# Pairing with Exposed Strands: A Minibinder for a DUF1616 Protein

An exposed β-strand poses a particular chemical problem. Its backbone offers hydrogen bonds to almost any strand that lines up beside it, so selective recognition must come from the surrounding side chains. The site on this target, a DUF1616 domain-containing protein from Candidatus Nomurabacteria, presented such strands, with hydrophobic and charged residues intermixed.

Target sequence: MMVNIMLKVNFFHICENAILESGTNNVSLINIFENINANNFPAIHPVLRIVVGLENKNPGIYDVELVFLDEKAEILKIPAKVTIGTNGKGNWVHKIISYPIPRELTHQIKLNYEGKTIYTGYLTINNK

Starting minibinder, 64 residues: MVEPEIEFMGKKIRVRVYDLDTGELLEDKIKDVKDPTKAVIRIKIEKDENGRYRVRIKIKERKN

In silico complex, binder last:
């Protein structure tokens, strides 16, 4: 195994909305949530955003991937290239409309880099 | 900054990418899929020589 400079996750949030400040790359997060209620499956959630703050001392382009899954199946995979600027930081936002909820199982949202999971977020699904 | 928007529309997936500073739609792609929960969505965002965004979207379906 090569010793490598690791991507650090400064924050990882699931939210309804995010507002990006022009000119600064600052982000305001609106309605952070960690669970979804549904009473019939398959279900959908109308809108959500995944907002991630990344850090590395070396500026550059980093190949990452978000993998959404529950215990039974992978739900969605989003490979991406993320730019880390000269200040060592990069923010990353994805909006998902009609997010699929196949069954009453907790979703994991894994952030992968170089074949390793560097963060796991959780989205609890409640039958209510 | 840009924001990819992934929309599940039954047996279709639509991916749009917006420039959040200008409100401009940079790319828009729709693809039919057999099982949208097996989608792999790759979004490549680059700036060209003039500082304009270039966006490519690929929507693929995993076999597993």
């Amino acid at each position: 195994m090569m010793v490598n400079i690791m991507l650090k996750v400064n924050f990882f949030h699931i939210c309804e909305n995010a507002i990006l400040e022009s000119g600064t790359n600052n982000v305001s997060l609106i309605n952070i949530f960690e669970n979804i209620n549904a009473n019939n499956f398959p279900a959908i959630h109308p809108v959500l955003r995944i907002v991630v703050g990344l850090e590395n001392k070396n500026p550059g382009i980093y190949d990452v991937e978000l993998v959404f899954l529950d215990e039974k199946a992978e739900i969605l995979k989003i490979p991406a290239k993320v730019t880390i600027g000269t200040n060592g930081k990069g923010n990353w936002v994805h909006k998902i409309i009609s997010y699929p909820i196949p069954r009453e199982l907790t979703h994991q949202i894994k952030l992968n880099y170089e074949g390793k999971t560097i963060y796991t977020g959780y989205l609890t699904i409640n039958n209510k | 900054m840009v924001e990819p928007e992934i929309e599940f529309m039954g047996k279709k997936i639509r991916v749009r990418v917006y420039d959040l500073d200008t409100g401009e739609l940079l790319e828009d792609k729709i693809k039919d899929v057999k099982d949208p929960t097996k989608a792999v969505i790759r979004i490549k965002i680059e700036k060209d020589e003039n500082g304009r965004y270039r966006v490519r979207i690929k929507i693929k379906e995993r076999k597993n």

Every structure and outcome described here was computed, and none was measured.

In the starting model, the binder's first strand paired with target Lys95 and Ile97, and its fourth strand with target Lys77. Each step mutated the working design, meaning the best binder so far, and was judged against it.

## The paired strands and their flanking charges

Step 1 made I41V+R62Y. Binder Ile41 had rested on target Leu76, while binder Arg62 held target Glu74 through a salt bridge and a hydrogen bond to its backbone. The variant came out behind in the prediction. Val41 kept the backbone bond to target Lys77 but lost the packing, and Tyr62 only grazed Glu74. Either loss could have been responsible.

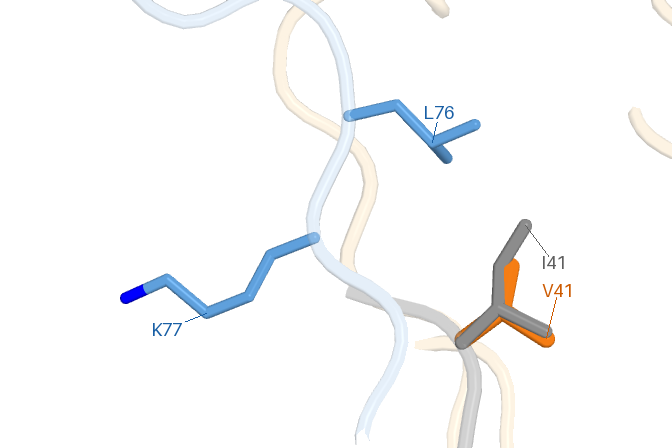
I41V beside target Leu76 and Lys77, with the old side chain gray, the new one orange and target residues blue. Dashes in these pictures mark polar contacts in a single prediction; the text follows the consensus of the predictions, so the two can differ.

Step 2 introduced E3D+T37V. Binder Glu3 had formed a salt bridge with target Arg49 and lain against Val93 and Lys95; binder Thr37 touched target Ile75 and Pro100. The pair was predicted to be severely damaging. No reliable binding arrangement emerged. Aspartate may have been too short to reach Arg49, although removal of the threonine hydroxyl could also have mattered.

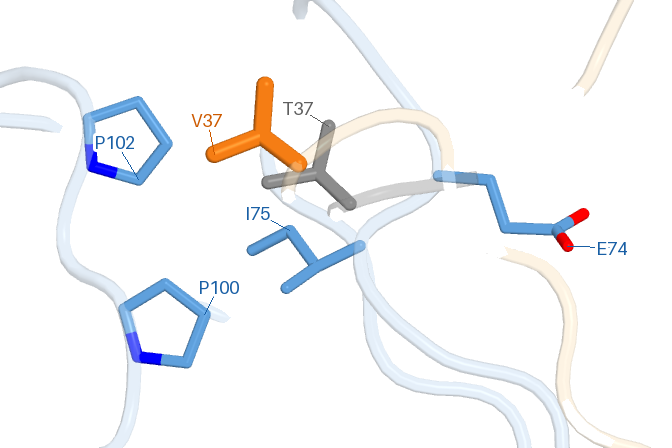
T37V with target Glu74, Ile75, Pro100 and Pro102.

In step 3, E5K+R62A replaced the binder's salt-bridge partners for target Lys95 and Glu74, respectively. This design fell far behind in the prediction and could not be placed on the target with confidence. Plausibly, Lys5 turned an attraction into a repulsion while Ala62 gave up another attraction.

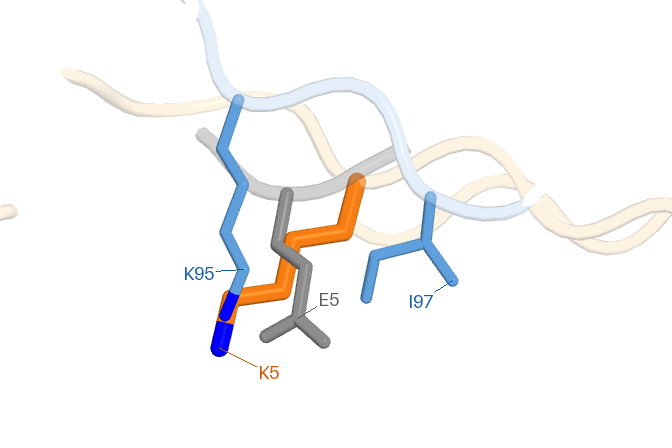
E5K with target Lys95 and Ile97.

## The patch around target Pro100

Step 4, F8L, altered a binder ring that lay against target Leu76, Ile96, Ser98 and Pro100. The mutation was predicted to be damaging. The geometry of the complex became uncertain, but leucine probably covered this broad patch less well than a flat ring.

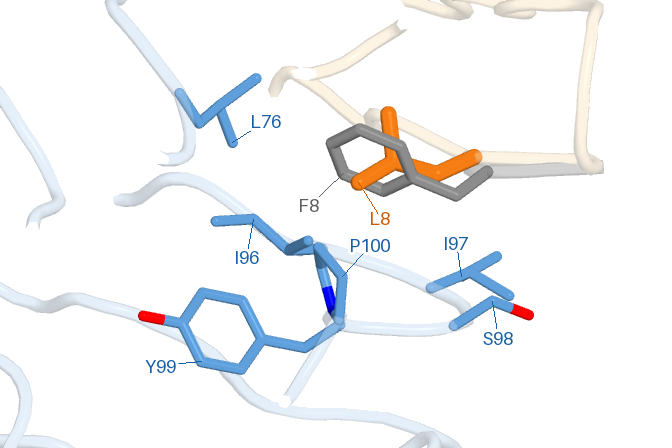
F8L among target Leu76 and Ile96 through Pro100.

Step 5 replaced the same ring through F8V. Valine came out far behind the working design in the prediction, again without a dependable pose. Being smaller still than leucine, it presumably left more of the patch bare.

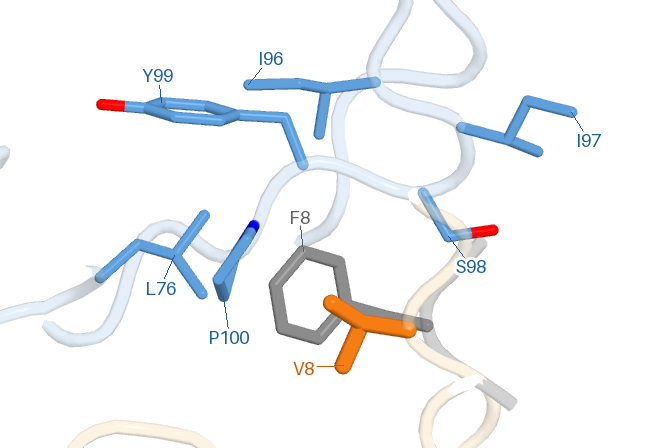
F8V among target Leu76 and Ile96 through Pro100.

## Along target Lys77 to Lys81

Step 6 applied V40R+K44D to the still unchanged starting design. Binder Val40 had touched target Lys77, whereas Lys44 had no lasting partner. The combination was predicted to be advantageous and became the working design. Arg40 now met target Pro79, and Asp44 met target Lys81. Binder Arg42 also bridged to target Asp63, while approaching the like charge of Lys81. Exchanging a base for an acid near Lys81 may have helped, but neither mutation was tested alone.

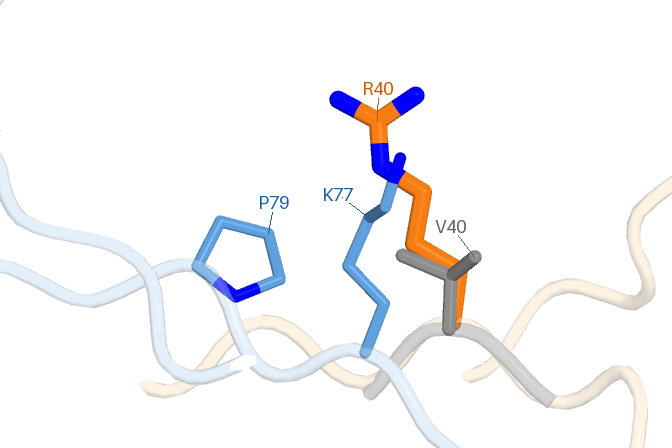
V40R with target Lys77 and Pro79.

Step 7 made A39V, at a binder residue whose backbone bonded to target Lys77. It came out ahead in the prediction and was kept. The bond persisted, while binder Arg42 lost both its bridge to target Asp63 and its proximity to Lys81. These contacts did not clearly explain the gain; valine's preference for strands might.

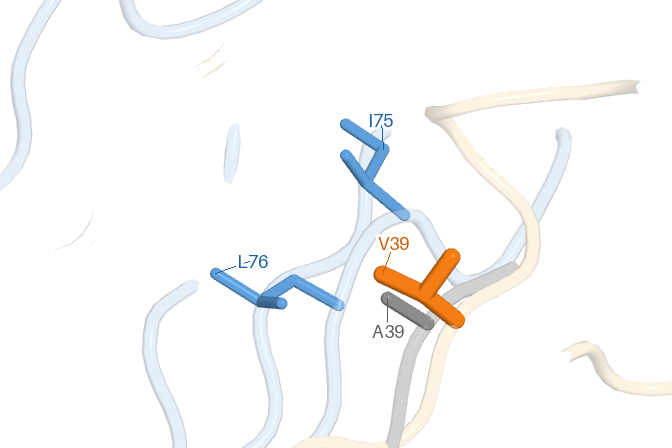
A39V near target Ile75 and Leu76.

In step 8, R42P changed a binder loop residue that leaned on target Pro79. The prediction found it advantageous, and it joined the working design. Pro42 touched the same partner, so the benefit may have come from stiffening the loop or removing positive charge near the target's lysines.

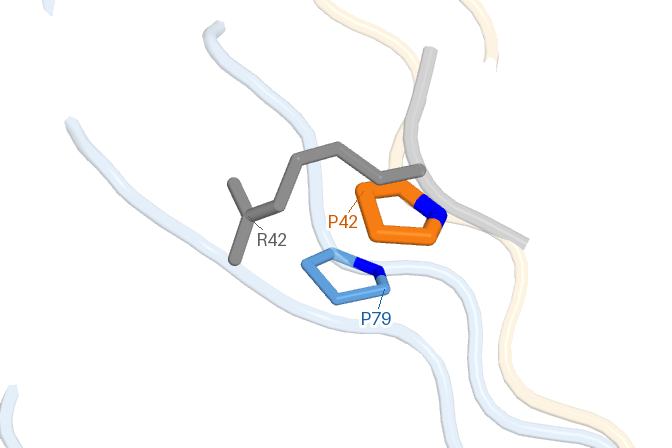
R42P against target Pro79.

## Across both strand pairings

Step 9 combined P4T+R40P. Binder Pro4 had contacted target His94, and Arg40 by now lay along target Lys77 and Pro79. The predicted effect was strongly damaging. Thr4 added hydrogen bonds to target Val93 and His94, and further contacts appeared elsewhere. However, Pro40 scarcely reached Lys77, binder Val39 lost its backbone bond there, and binder Arg62 loosened its hold on target Glu74. Proline probably distorted the fourth strand.

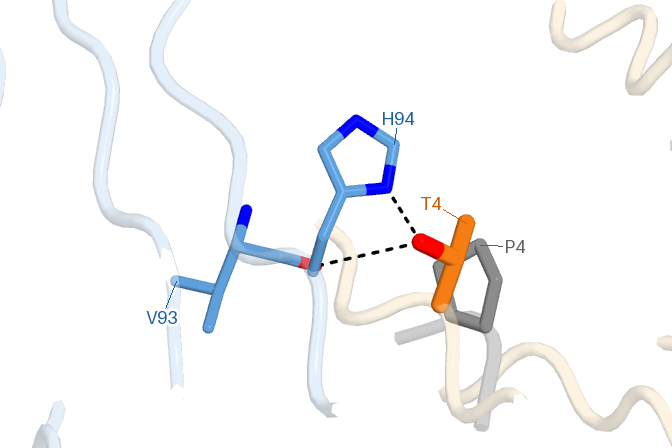
P4T with target Val93 and His94.

Step 10, V39A+P42E, changed the binder residues that bonded to target Lys77 and touched target Pro79, respectively. It came out far behind in the prediction. Those contacts survived, but binder Ile43 no longer lay against target Ile78. Giving up valine and proline together may have made this segment too flexible.

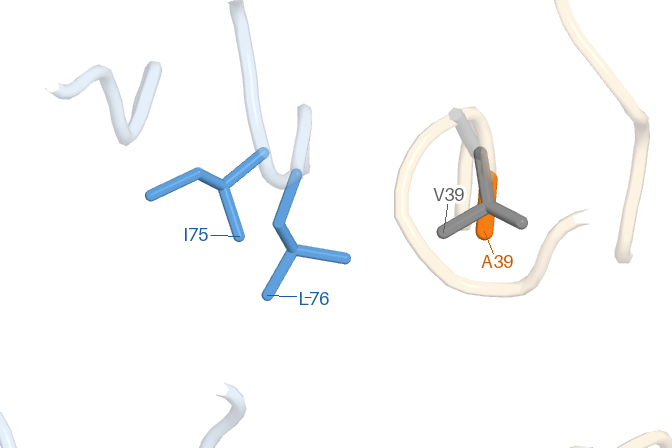
V39A near target Ile75 and Leu76.

Step 11 introduced I6F+T37L. Binder Ile6 had met target Ile78, and Thr37 had met target Ile75 and Pro100. This pair was predicted to be highly damaging. Phe6 additionally reached target His94 and Ile96, and Leu37 traded target Ile75 for Pro102. Meanwhile, binder Ile43 left Ile78, and binder Arg62 lost its bond to the backbone of target Glu74. The extra bulk may have displaced neighboring parts of the interface.

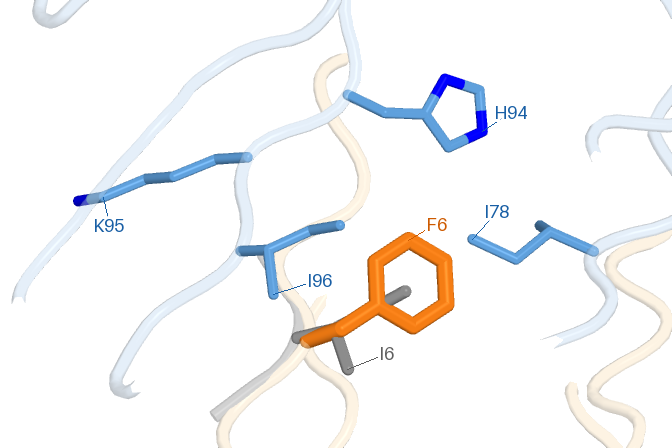
I6F among target Ile78, His94, Lys95 and Ile96.

Step 12, E3K, reversed the charge of the binder residue paired with target Arg49. The prediction put it far behind, with no trustworthy placement of the binder. Repulsion from target Arg49 and Lys95 was the likely cause.

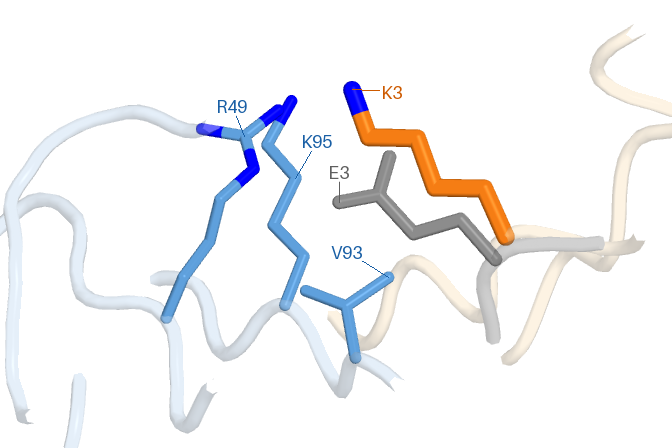
E3K, laid onto the earlier design's pose, with target Arg49, Val93 and Lys95.

In step 13, E7D+I43V shortened the binder side chains resting on target Ile97 and Ile78, respectively. Together they were predicted to be very damaging. Asp7 retained its contact, whereas Val43 kept its backbone bond to target Pro79 but fell short of Ile78. That gap, or aspartate's poor suitability for strands, could account for the result.

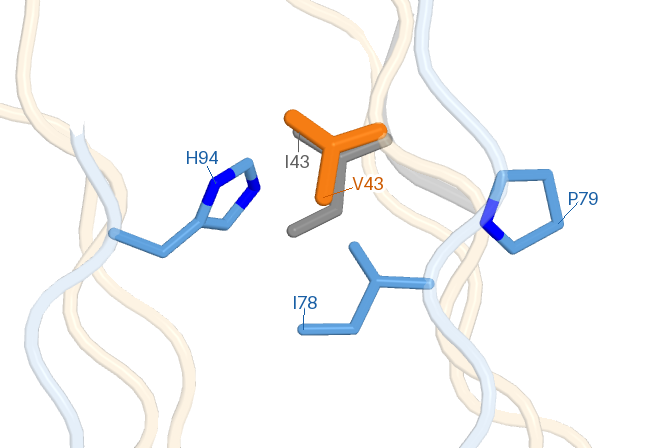
I43V with target Ile78, Pro79 and His94.

Step 14, P4T+P42I, replaced the binder prolines that touched target His94 and Pro79. The variant finished far behind in the prediction. Thr4 again added hydrogen bonds and Ile42 still met Pro79, but binder Val39 lost its backbone bond to target Lys77. Both Thr4 variants lost that bond, hinting that closer pairing on one strand strained the other, though the accompanying mutations left this uncertain.

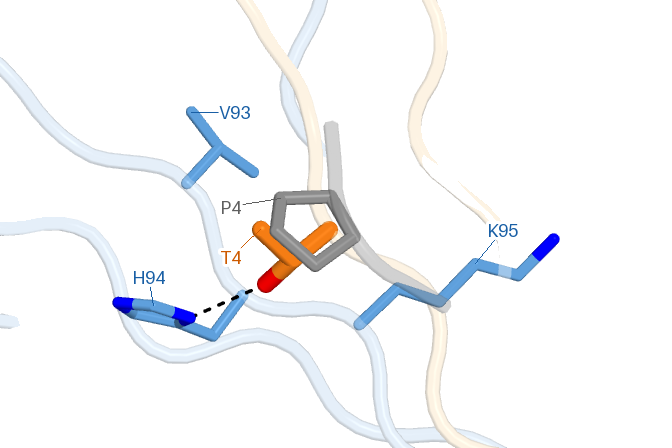
P4T with target Val93, His94 and Lys95.

## The Pro100 patch and the neighboring strand

Step 15 made F8Y+R40I. Binder Phe8 had covered target Leu76, Ile96, Ser98 and Pro100, while Arg40 touched target Pro79 and the similarly charged Lys77. The pair came out ahead in the prediction and was carried forward. Tyr8 kept the ring's contacts except Leu76, and Ile40 kept its packing without the charge. Binder Met1 gained target Val27, and binder Thr37 lost target Ile75. Relief of repulsion was a plausible explanation, but tyrosine's share could not be separated.

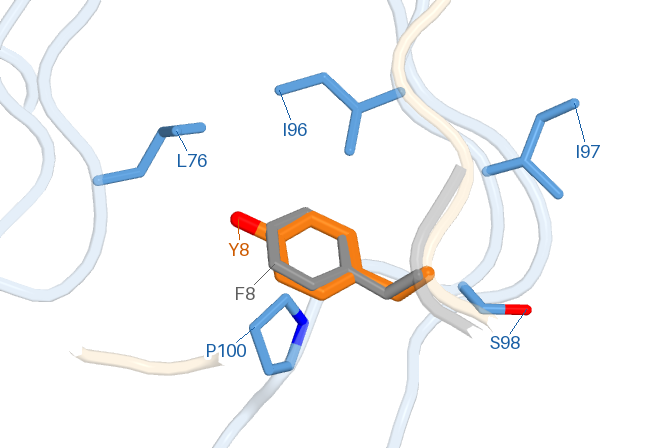
F8Y with target Leu76, Ile96, Ile97, Ser98 and Pro100.

Step 16, Y8L+R62P, replaced that ring and the binder's partner for target Glu74. It was predicted to be severely damaging. Leu8 kept its backbone bond to target Ile97 but packed only against Pro100. Pro62 made no sustained contact, and binder Val39 lost its bond to target Lys77. Reduced coverage and the missing salt bridge probably both contributed.

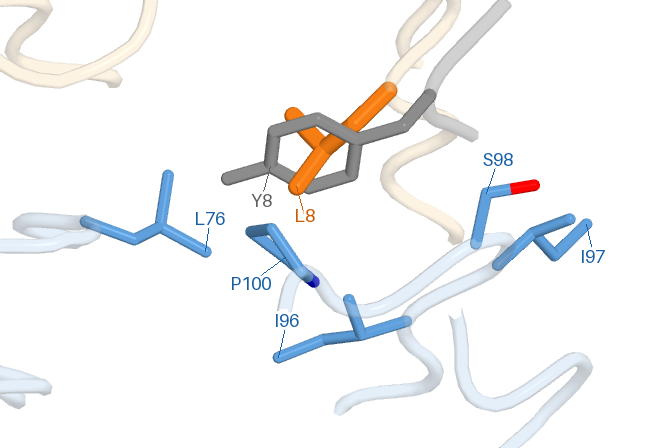
Y8L with target Leu76, Ile96, Ile97, Ser98 and Pro100.

## The interface as a whole

The best design arose in step 15 and carried F8Y+A39V+V40I+R42P+K44D relative to the start. It came out far ahead of the starting binder in the prediction, with a confidently modelled interface.

Final sequence: MVEPEIEYMGKKIRVRVYDLDTGELLEDKIKDVKDPTKVIIPIDIEKDENGRYRVRIKIKERKN

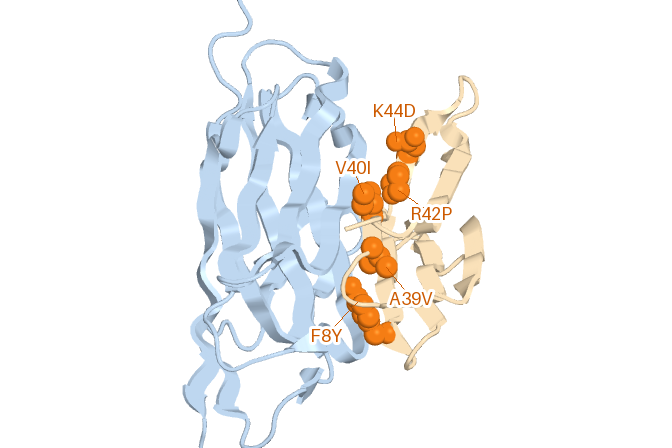
The final complex, with the target pale blue, the binder pale orange and side chains that differ from the start as orange spheres.

The predictions favored a binder that paired with both target strands: positions 4, 6 and 8 along target Lys95 and Ile97, and positions 39, 41 and 43 along target Lys77 and Pro79. Single mutations supported an aromatic ring at binder position 8, valine at 39, proline in the loop at 42, and glutamate over lysine at 3, facing target Arg49.

Combined mutations gave less certain support for isoleucine at binder positions 6, 40, 41 and 43, proline at 4, acids at 5 and 44 facing target Lys95 and Lys81, and arginine at 62 facing target Glu74. The predictions disfavored variants with lysine at 3 or 5, proline at 40, shortened hydrophobic side chains, or added bulk at 6 and 37. Extra contacts along one strand did not compensate when the other lost its fit.